A nanobody against a DUF3297 family protein from Aquabacterium

A phenylalanine in a helix, flanked by aliphatic side chains from nearby strands and a loop, marks the site on this DUF3297 family protein from an unclassified Aquabacterium. The binder is a nanobody, numbered sequentially along its chain rather than by an antibody scheme. All structures and binding changes here come from a prediction model, not from measurement.

Target sequence: MSEAHQTPALPDRLSIDPNSTHYNAAVFEHDIGIRFNEKERFDVEEYCVSEGWVKVPAGKKVDRKGKPLLLTLKGKVEAFYK

Starting nanobody: QVQLVESGGGLVQPGGSLRLSCVASGFTVISYNINWFRQAPGKEREFVAGVAGGDGTTYYADSVKGRFTVSRDDAKNTVYLQMNSLKPEDTGVYYCKRIRISSRESLWGQGTQVTVSS

Co-folded model of the target and the binder:
Amino acid sequence: MSEAHQTPALPDRLSIDPNSTHYNAAVFEHDIGIRFNEKERFDVEEYCVSEGWVKVPAGKKVDRKGKPLLLTLKGKVEAFYK
Amino acid sequence: QVQLVESGGGLVQPGGSLRLSCVASGFTVISYNINWFRQAPGKEREFVAGVAGGDGTTYYADSVKGRFTVSRDDAKNTVYLQMNSLKPEDTGVYYCKRIRISSRESLWGQGTQVTVSS
């Protein structure tokens, strides 16, 4: 089933959370960039291109497991390999 | 300055064990996902195992499940990779990396060589 290894296409939706169904370890073998509304951001924890949103930390707020609480920002999303 | 330094590699016989260390500076390991990758000569870098920021959930590539264990020492700002039942196909340079979706800069260390050979 697996083919010769190549850089996978970036998915429409990607989460940094390994417990998410949208986590994909293979893409993190490379560095990823996100442009949101035409400007690069460096704080993205999850994105969806087709739905047009990113999730970013809500300041320094965390849940009881120490993970950042997230805000959803709606806008134009572009994901790319650096 | 953000930095990750891998150590603990070496030459070992099949069936042997090694423990790798990934010492971080410039950031706190408990706040980020830290993944181990490896690269054999002539092959692309591949994911091995990792530990999630916050709760410390660990996750593994199928090829290493049951043989490798990731742990974290928050006081030493260090992530470990315990490798047991090593096979020749585990040979490669091992890297730890702070995982980001939206990274400002690439952060790969120099890695540590693991060689599994009779």

That phenylalanine is the target's Phe28, and the nanobody meets it with CDR3 and framework residues, while CDR2 lies against the target's Pro18. Each variant is made from, and compared with, the best design so far, called the parent.

1. Ile30 to Tyr in CDR1 comes together with Tyr59 to His in CDR2. Ile30 has no steady contact, and Tyr59 rests on the target's Pro18. Computed binding goes up, and both mutations are kept. Tyr30 only grazes the target's Gly66, while His59 retains Pro18 and adds packing and a hydrogen bond with the target's Tyr23. The histidine looks the likelier contributor, but the pair is not separated.

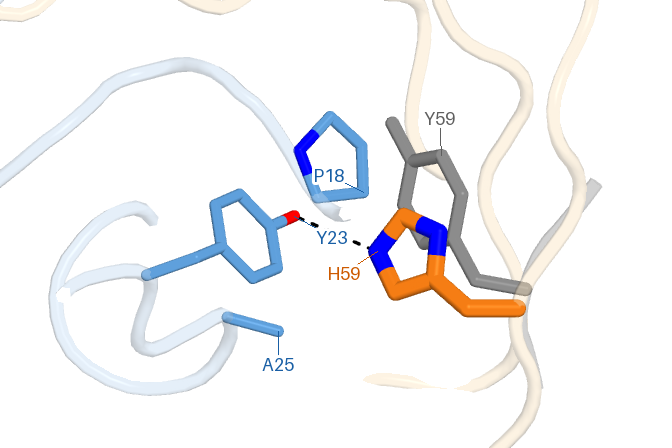
Tyr59 to His beside the target's Pro18, Tyr23 and Ala25, with the old side chain gray, the new one orange and target residues blue. Here and below, any dashes link polar atoms that lie close in one sampled model; some don't hold up in repeat predictions, and the text doesn't count them.

2. Ser103 to Thr adds a methyl group in CDR3, where the serine's backbone hydrogen-bonds to the target's Lys82. The mutation is predicted to be neutral, and the parent stays. Threonine keeps that bond, touches the target's Asp31 and pairs backbone to backbone with Ile32, without net gain.

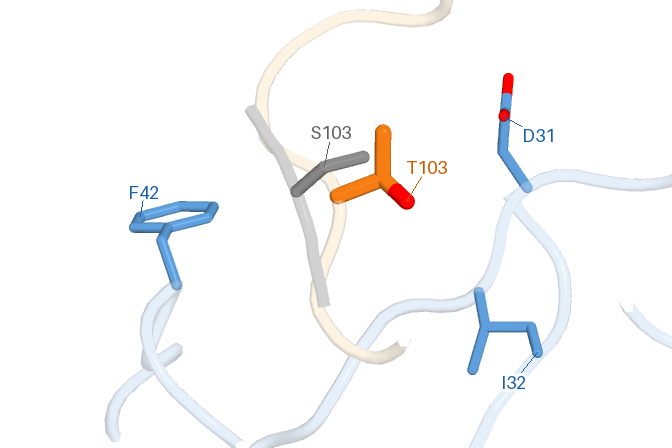
Ser103 to Thr with the target's Asp31, Ile32 and Phe42.

3. Thr57 to Ile removes a CDR2 hydroxyl from a residue that hydrogen-bonds to the target's Asn19. Computed binding is essentially unchanged, so threonine remains. Isoleucine hardly reaches Asn19, suggesting that the bond is dispensable or offset by shifts elsewhere.

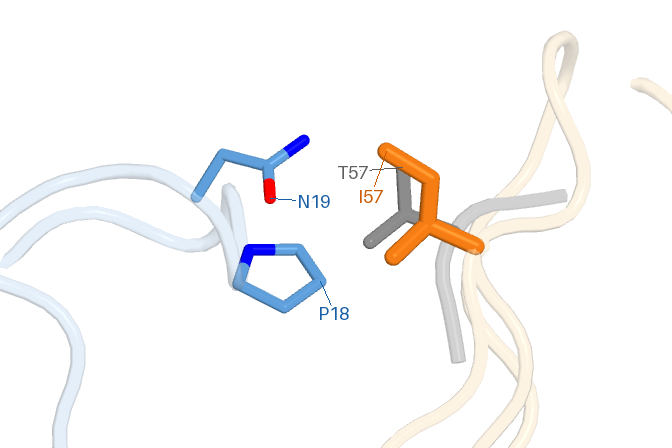
Thr57 to Ile with the target's Pro18 and Asn19.

4. Ile101 to Leu alters the CDR3 residue nestled among the target's Leu14, Ser15, Ile16, Phe28, Ile34, Val44, Glu45 and Tyr47. This variant is more likely to bind, by the model, and becomes the parent. Leucine keeps all those neighbors except Glu45. Moving the branch point outward probably suits the shape of this largely hydrophobic pocket.

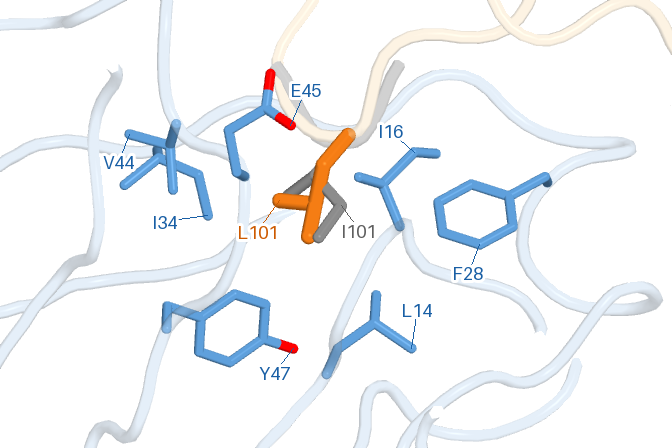
Ile101 to Leu among the target's Leu14, Ile16, Phe28, Ile34, Val44, Glu45 and Tyr47.

5. Ser106 to Asn changes a CDR3 residue that hydrogen-bonds to the target's Asp31. The calculation disfavors it, and serine stays. Asparagine lies against Asp31 without making the bond, perhaps because the longer amide is poorly placed to meet the carboxylate.

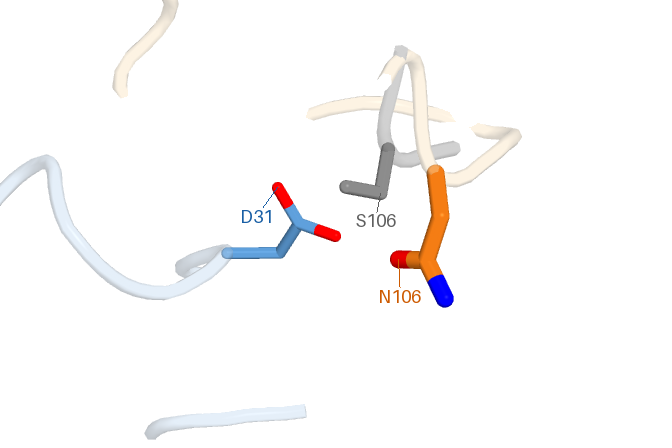
Ser106 to Asn beside the target's Asp31.

6. Ser103 to Pro replaces a residue whose backbone, in the current parent, hydrogen-bonds to the target's Ile32 and Lys82. Proline is predicted to boost binding and is carried forward. Lacking an amide hydrogen, it gives up the Ile32 bond, but it keeps Lys82 and rests on the target's Asp31. Threonine touched Asp31 without benefit, so the gain may come from the ring stiffening the loop.

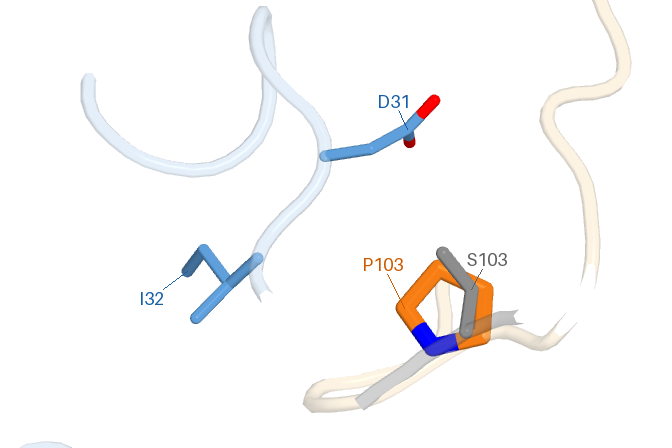
Ser103 to Pro with the target's Asp31 and Ile32.

7. Pro103 to Leu puts a longer, flexible side chain in place of the ring that lies on the target's Asp31. Computed binding falls sharply, and proline stays. The backbone bond to the target's Lys82 survives, but the Asp31 contact goes, as presumably does the restraint on the loop.

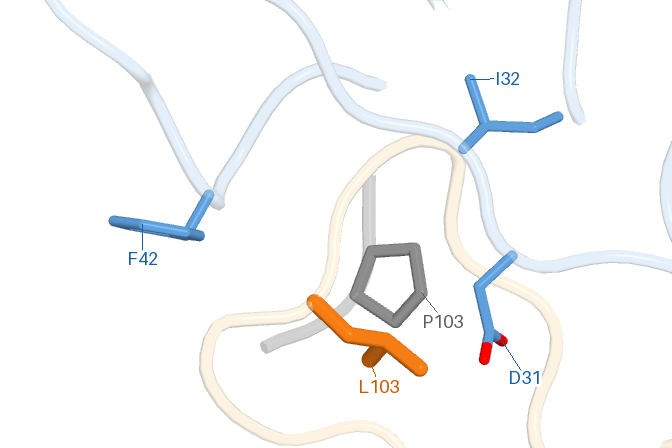
Pro103 to Leu with the target's Asp31, Ile32 and Phe42.

8. Arg104 to Gly removes the CDR3 side chain that lies against the target's Phe42. The variant is far less likely to bind, by the model, and is dropped. Glycine scarcely touches the ring and may also loosen the loop.

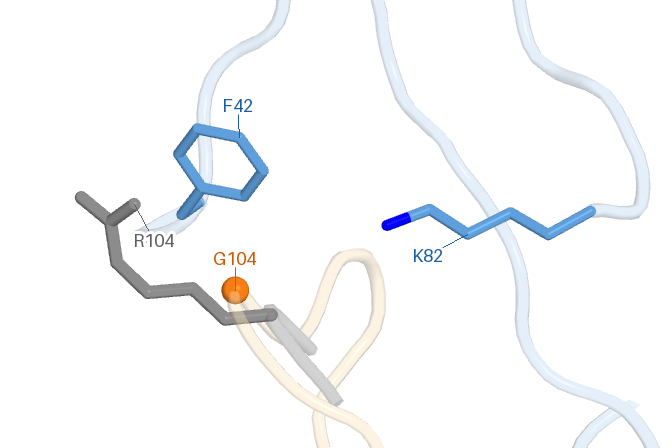
Arg104 to Gly with the target's Phe42 and Lys82.

9. Asp55 to Ile in CDR2 is combined with Pro103 to Phe. Asp55 forms a salt bridge with the target's Lys67 and a backbone hydrogen bond with Lys65, while Pro103 touches the target's Asp31. The pair is predicted to be strongly deleterious, and neither is kept. Ile55 merely leans on Lys65, and Phe103 loses Asp31. Either could be responsible, though the leucine result casts suspicion on position 103.

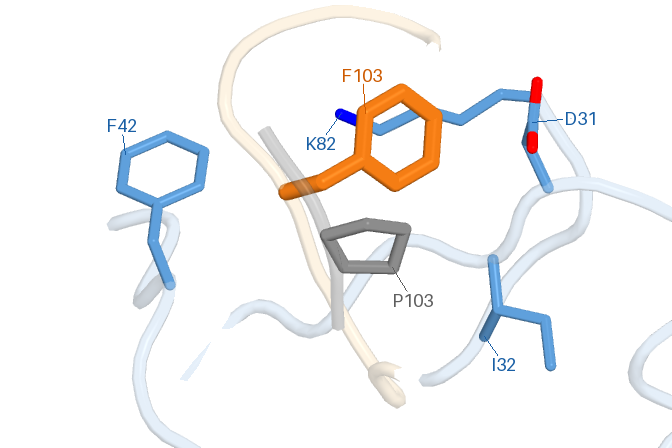
Pro103 to Phe with the target's Asp31, Ile32, Phe42 and Lys82.

10. Arg104 to Thr offers the target's Phe42 a short, branched neighbor in place of arginine. Computed binding goes down, and the parent stands. Threonine still touches Phe42, so contact alone seems insufficient; arginine's length or charge may matter.

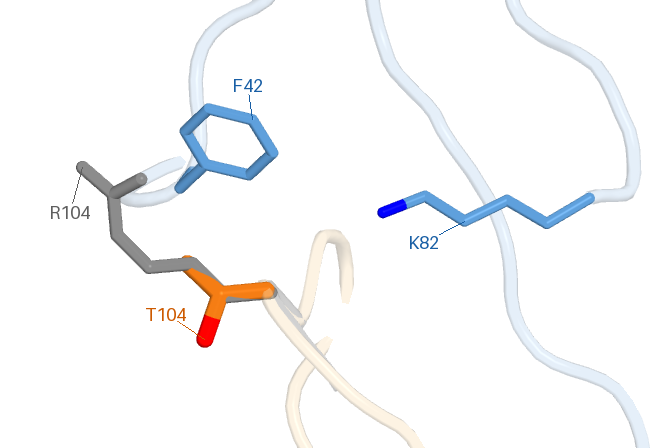
Arg104 to Thr with the target's Phe42 and Lys82.

11. Arg104 to Asn swaps the same partner of the target's Phe42 for a neutral amide. It is predicted to diminish binding greatly, and arginine remains. Asparagine also reaches Phe42, and the local contacts do not explain why it fares worse than threonine.

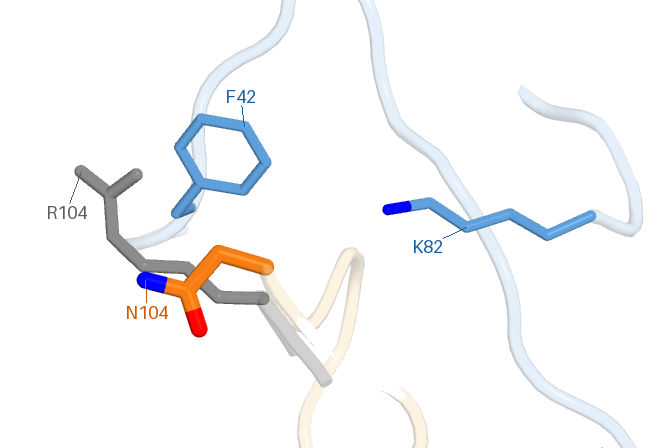
Arg104 to Asn with the target's Phe42 and Lys82.

12. Pro103 to Met places an unbranched chain where proline meets the target's Asp31. The calculation strongly disfavors this variant, which is set aside. Methionine keeps the target's Asp31 and Lys82 and even restores the Ile32 backbone bond, so contacts do not account for the loss. As with leucine, a long side chain on a freer backbone may suit this loop poorly.

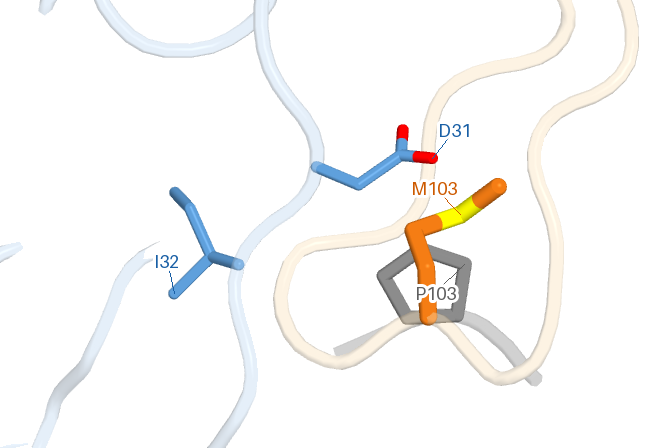
Pro103 to Met with the target's Asp31 and Ile32.

13. Asn33 to Val in CDR1 accompanies Arg100 to Ile in CDR3. Asn33 hydrogen-bonds to the backbone of the target's Ile16, and Arg100 brushes the target's Ile16, Phe28, Phe42, Asp43 and Glu45. Computed binding drops steeply, and both are discarded. Val33 trades the bond for packing on the target's Pro18, while Ile100 only skims Ile16 and Phe28. The lost bond or the lost charge near acidic residues could each be the cause.

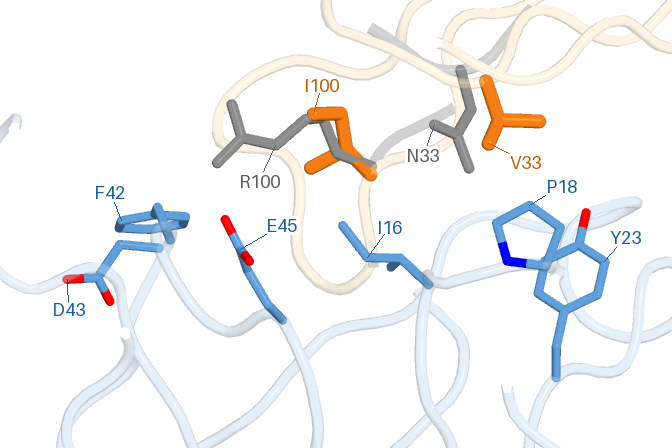
Arg100 to Ile and Asn33 to Val with the target's Ile16, Pro18, Tyr23, Phe42, Asp43 and Glu45.

14. His59 to Gln replaces the ring that touches the target's Pro18 and Tyr23 and hydrogen-bonds to the latter. The variant is less likely to bind, by the model, so histidine stays. Glutamine holds only Pro18, and the nanobody's Asn35 also loses its bond to Tyr23, suggesting that a flexible amide supports this patch less well.

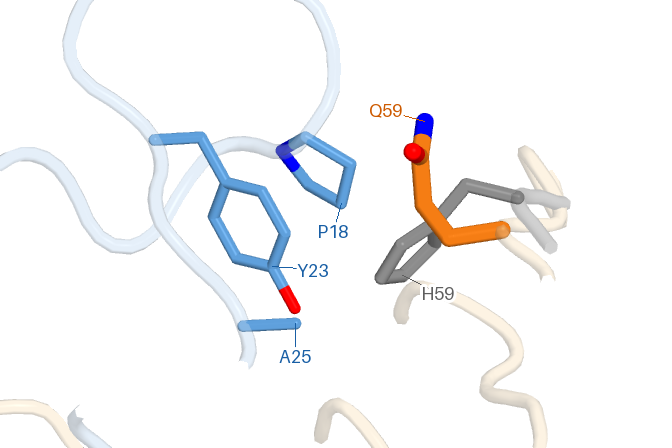
His59 to Gln with the target's Pro18, Tyr23 and Ala25.

15. His59 to Trp enlarges the ring that faces the target's Pro18 and Tyr23. The mutation is predicted to be severely deleterious and is not kept. Tryptophan touches both but makes no hydrogen bond to Tyr23. The position seems to need a compact ring with a well-placed polar atom.

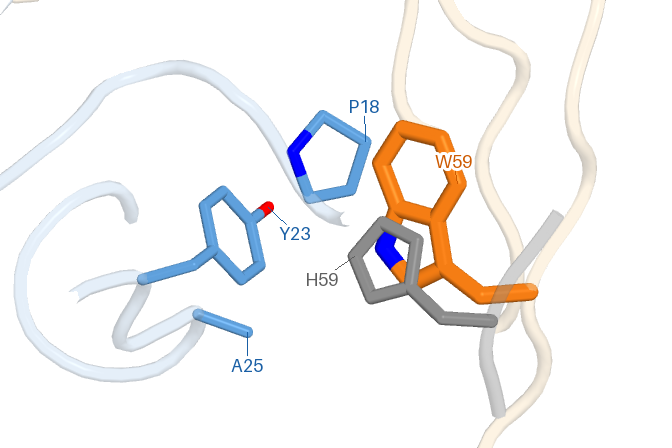
His59 to Trp with the target's Pro18, Tyr23 and Ala25.

16. Gly54 to Phe adds an aromatic ring in CDR2, where glycine only grazes the target's Lys65 and Gly66. The calculation favors it, and it joins the parent. Phe54 lies across the target's Gly66, Lys67 and Pro68, and the nanobody's Tyr30 gains a hydrogen bond to the Lys65 backbone. Covering this loop apparently outweighs the loss of the salt bridge from the nanobody's Asp55 to Lys67.

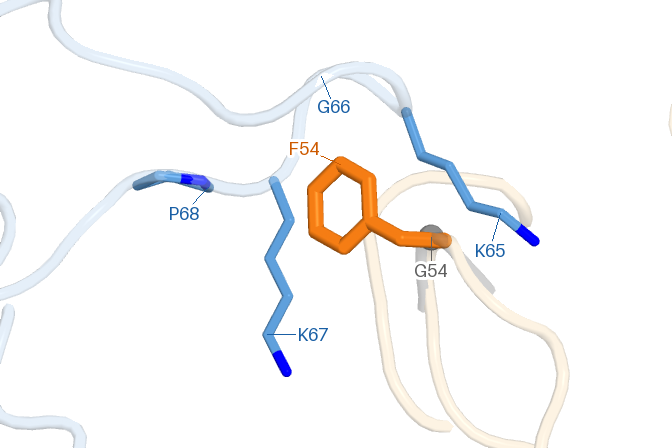
Gly54 to Phe with the target's Lys65, Gly66, Lys67 and Pro68.

17. Leu101 to His puts a polar ring into the pocket lined by the target's Leu14, Ile16, Phe28, Ile34, Val44 and Tyr47. Computed binding goes down markedly, and leucine stays. Histidine hydrogen-bonds to the Leu14 backbone but loses the target's Ser15 and Ile34. That bond probably cannot repay the burial of a polar group among hydrophobic ones.

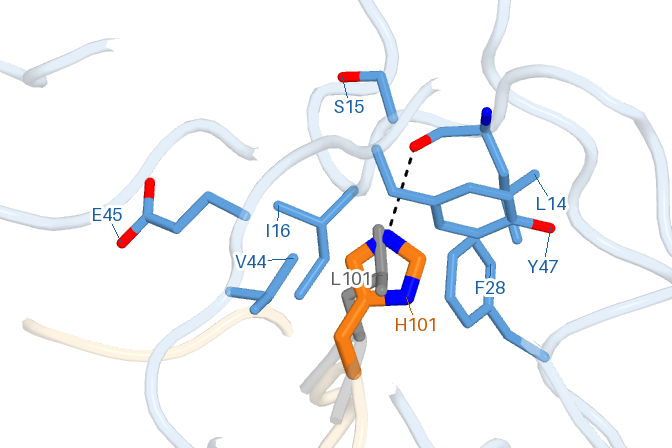
Leu101 to His among the target's Leu14, Ser15, Ile16, Phe28, Val44, Glu45 and Tyr47.

The best design is variant 16, carrying Tyr30, Phe54, His59, Leu101 and Pro103. Its modelled interface is confident, and it is predicted to be far more likely to bind than the starting nanobody.

Final nanobody: QVQLVESGGGLVQPGGSLRLSCVASGFTVYSYNINWFRQAPGKEREFVAGVAGFDGTTHYADSVKGRFTVSRDDAKNTVYLQMNSLKPEDTGVYYCKRIRLSPRESLWGQGTQVTVSS

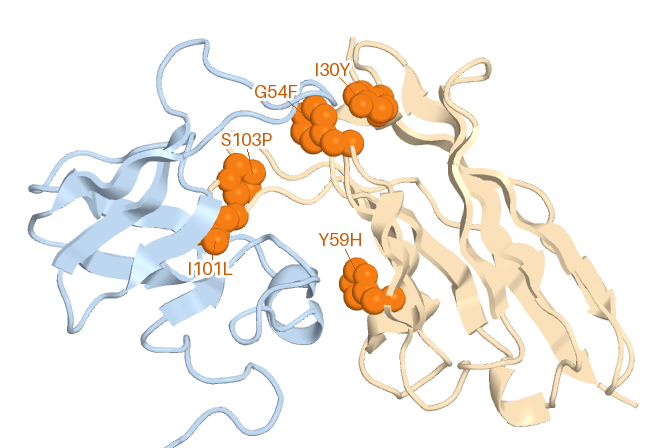
The final complex, with the target pale blue, the nanobody pale orange and side chains that differ from the start as orange spheres.

The predictions favor a nanobody that fills the pocket around the target's Phe28 with an aliphatic residue at 101, preferably leucine. Further along CDR3, they favor proline at 103 and serine at 106, both against the target's Asp31, and arginine at 104 against its Phe42. In CDR2, they favor histidine at 59 for the target's Pro18 and Tyr23, and phenylalanine at 54 over its Gly66 to Pro68 loop. The nanobody's Phe37 on Phe28 and its Lys97 salt bridge to Asp31 also carry the modelled interface, though neither is varied.

The calculation argues against a polar ring at 101, long side chains at 103, shorter ones at 104, asparagine at 106, replacements at 59 that lose the bond to the target's Tyr23, and making 33 and 100 hydrophobic together.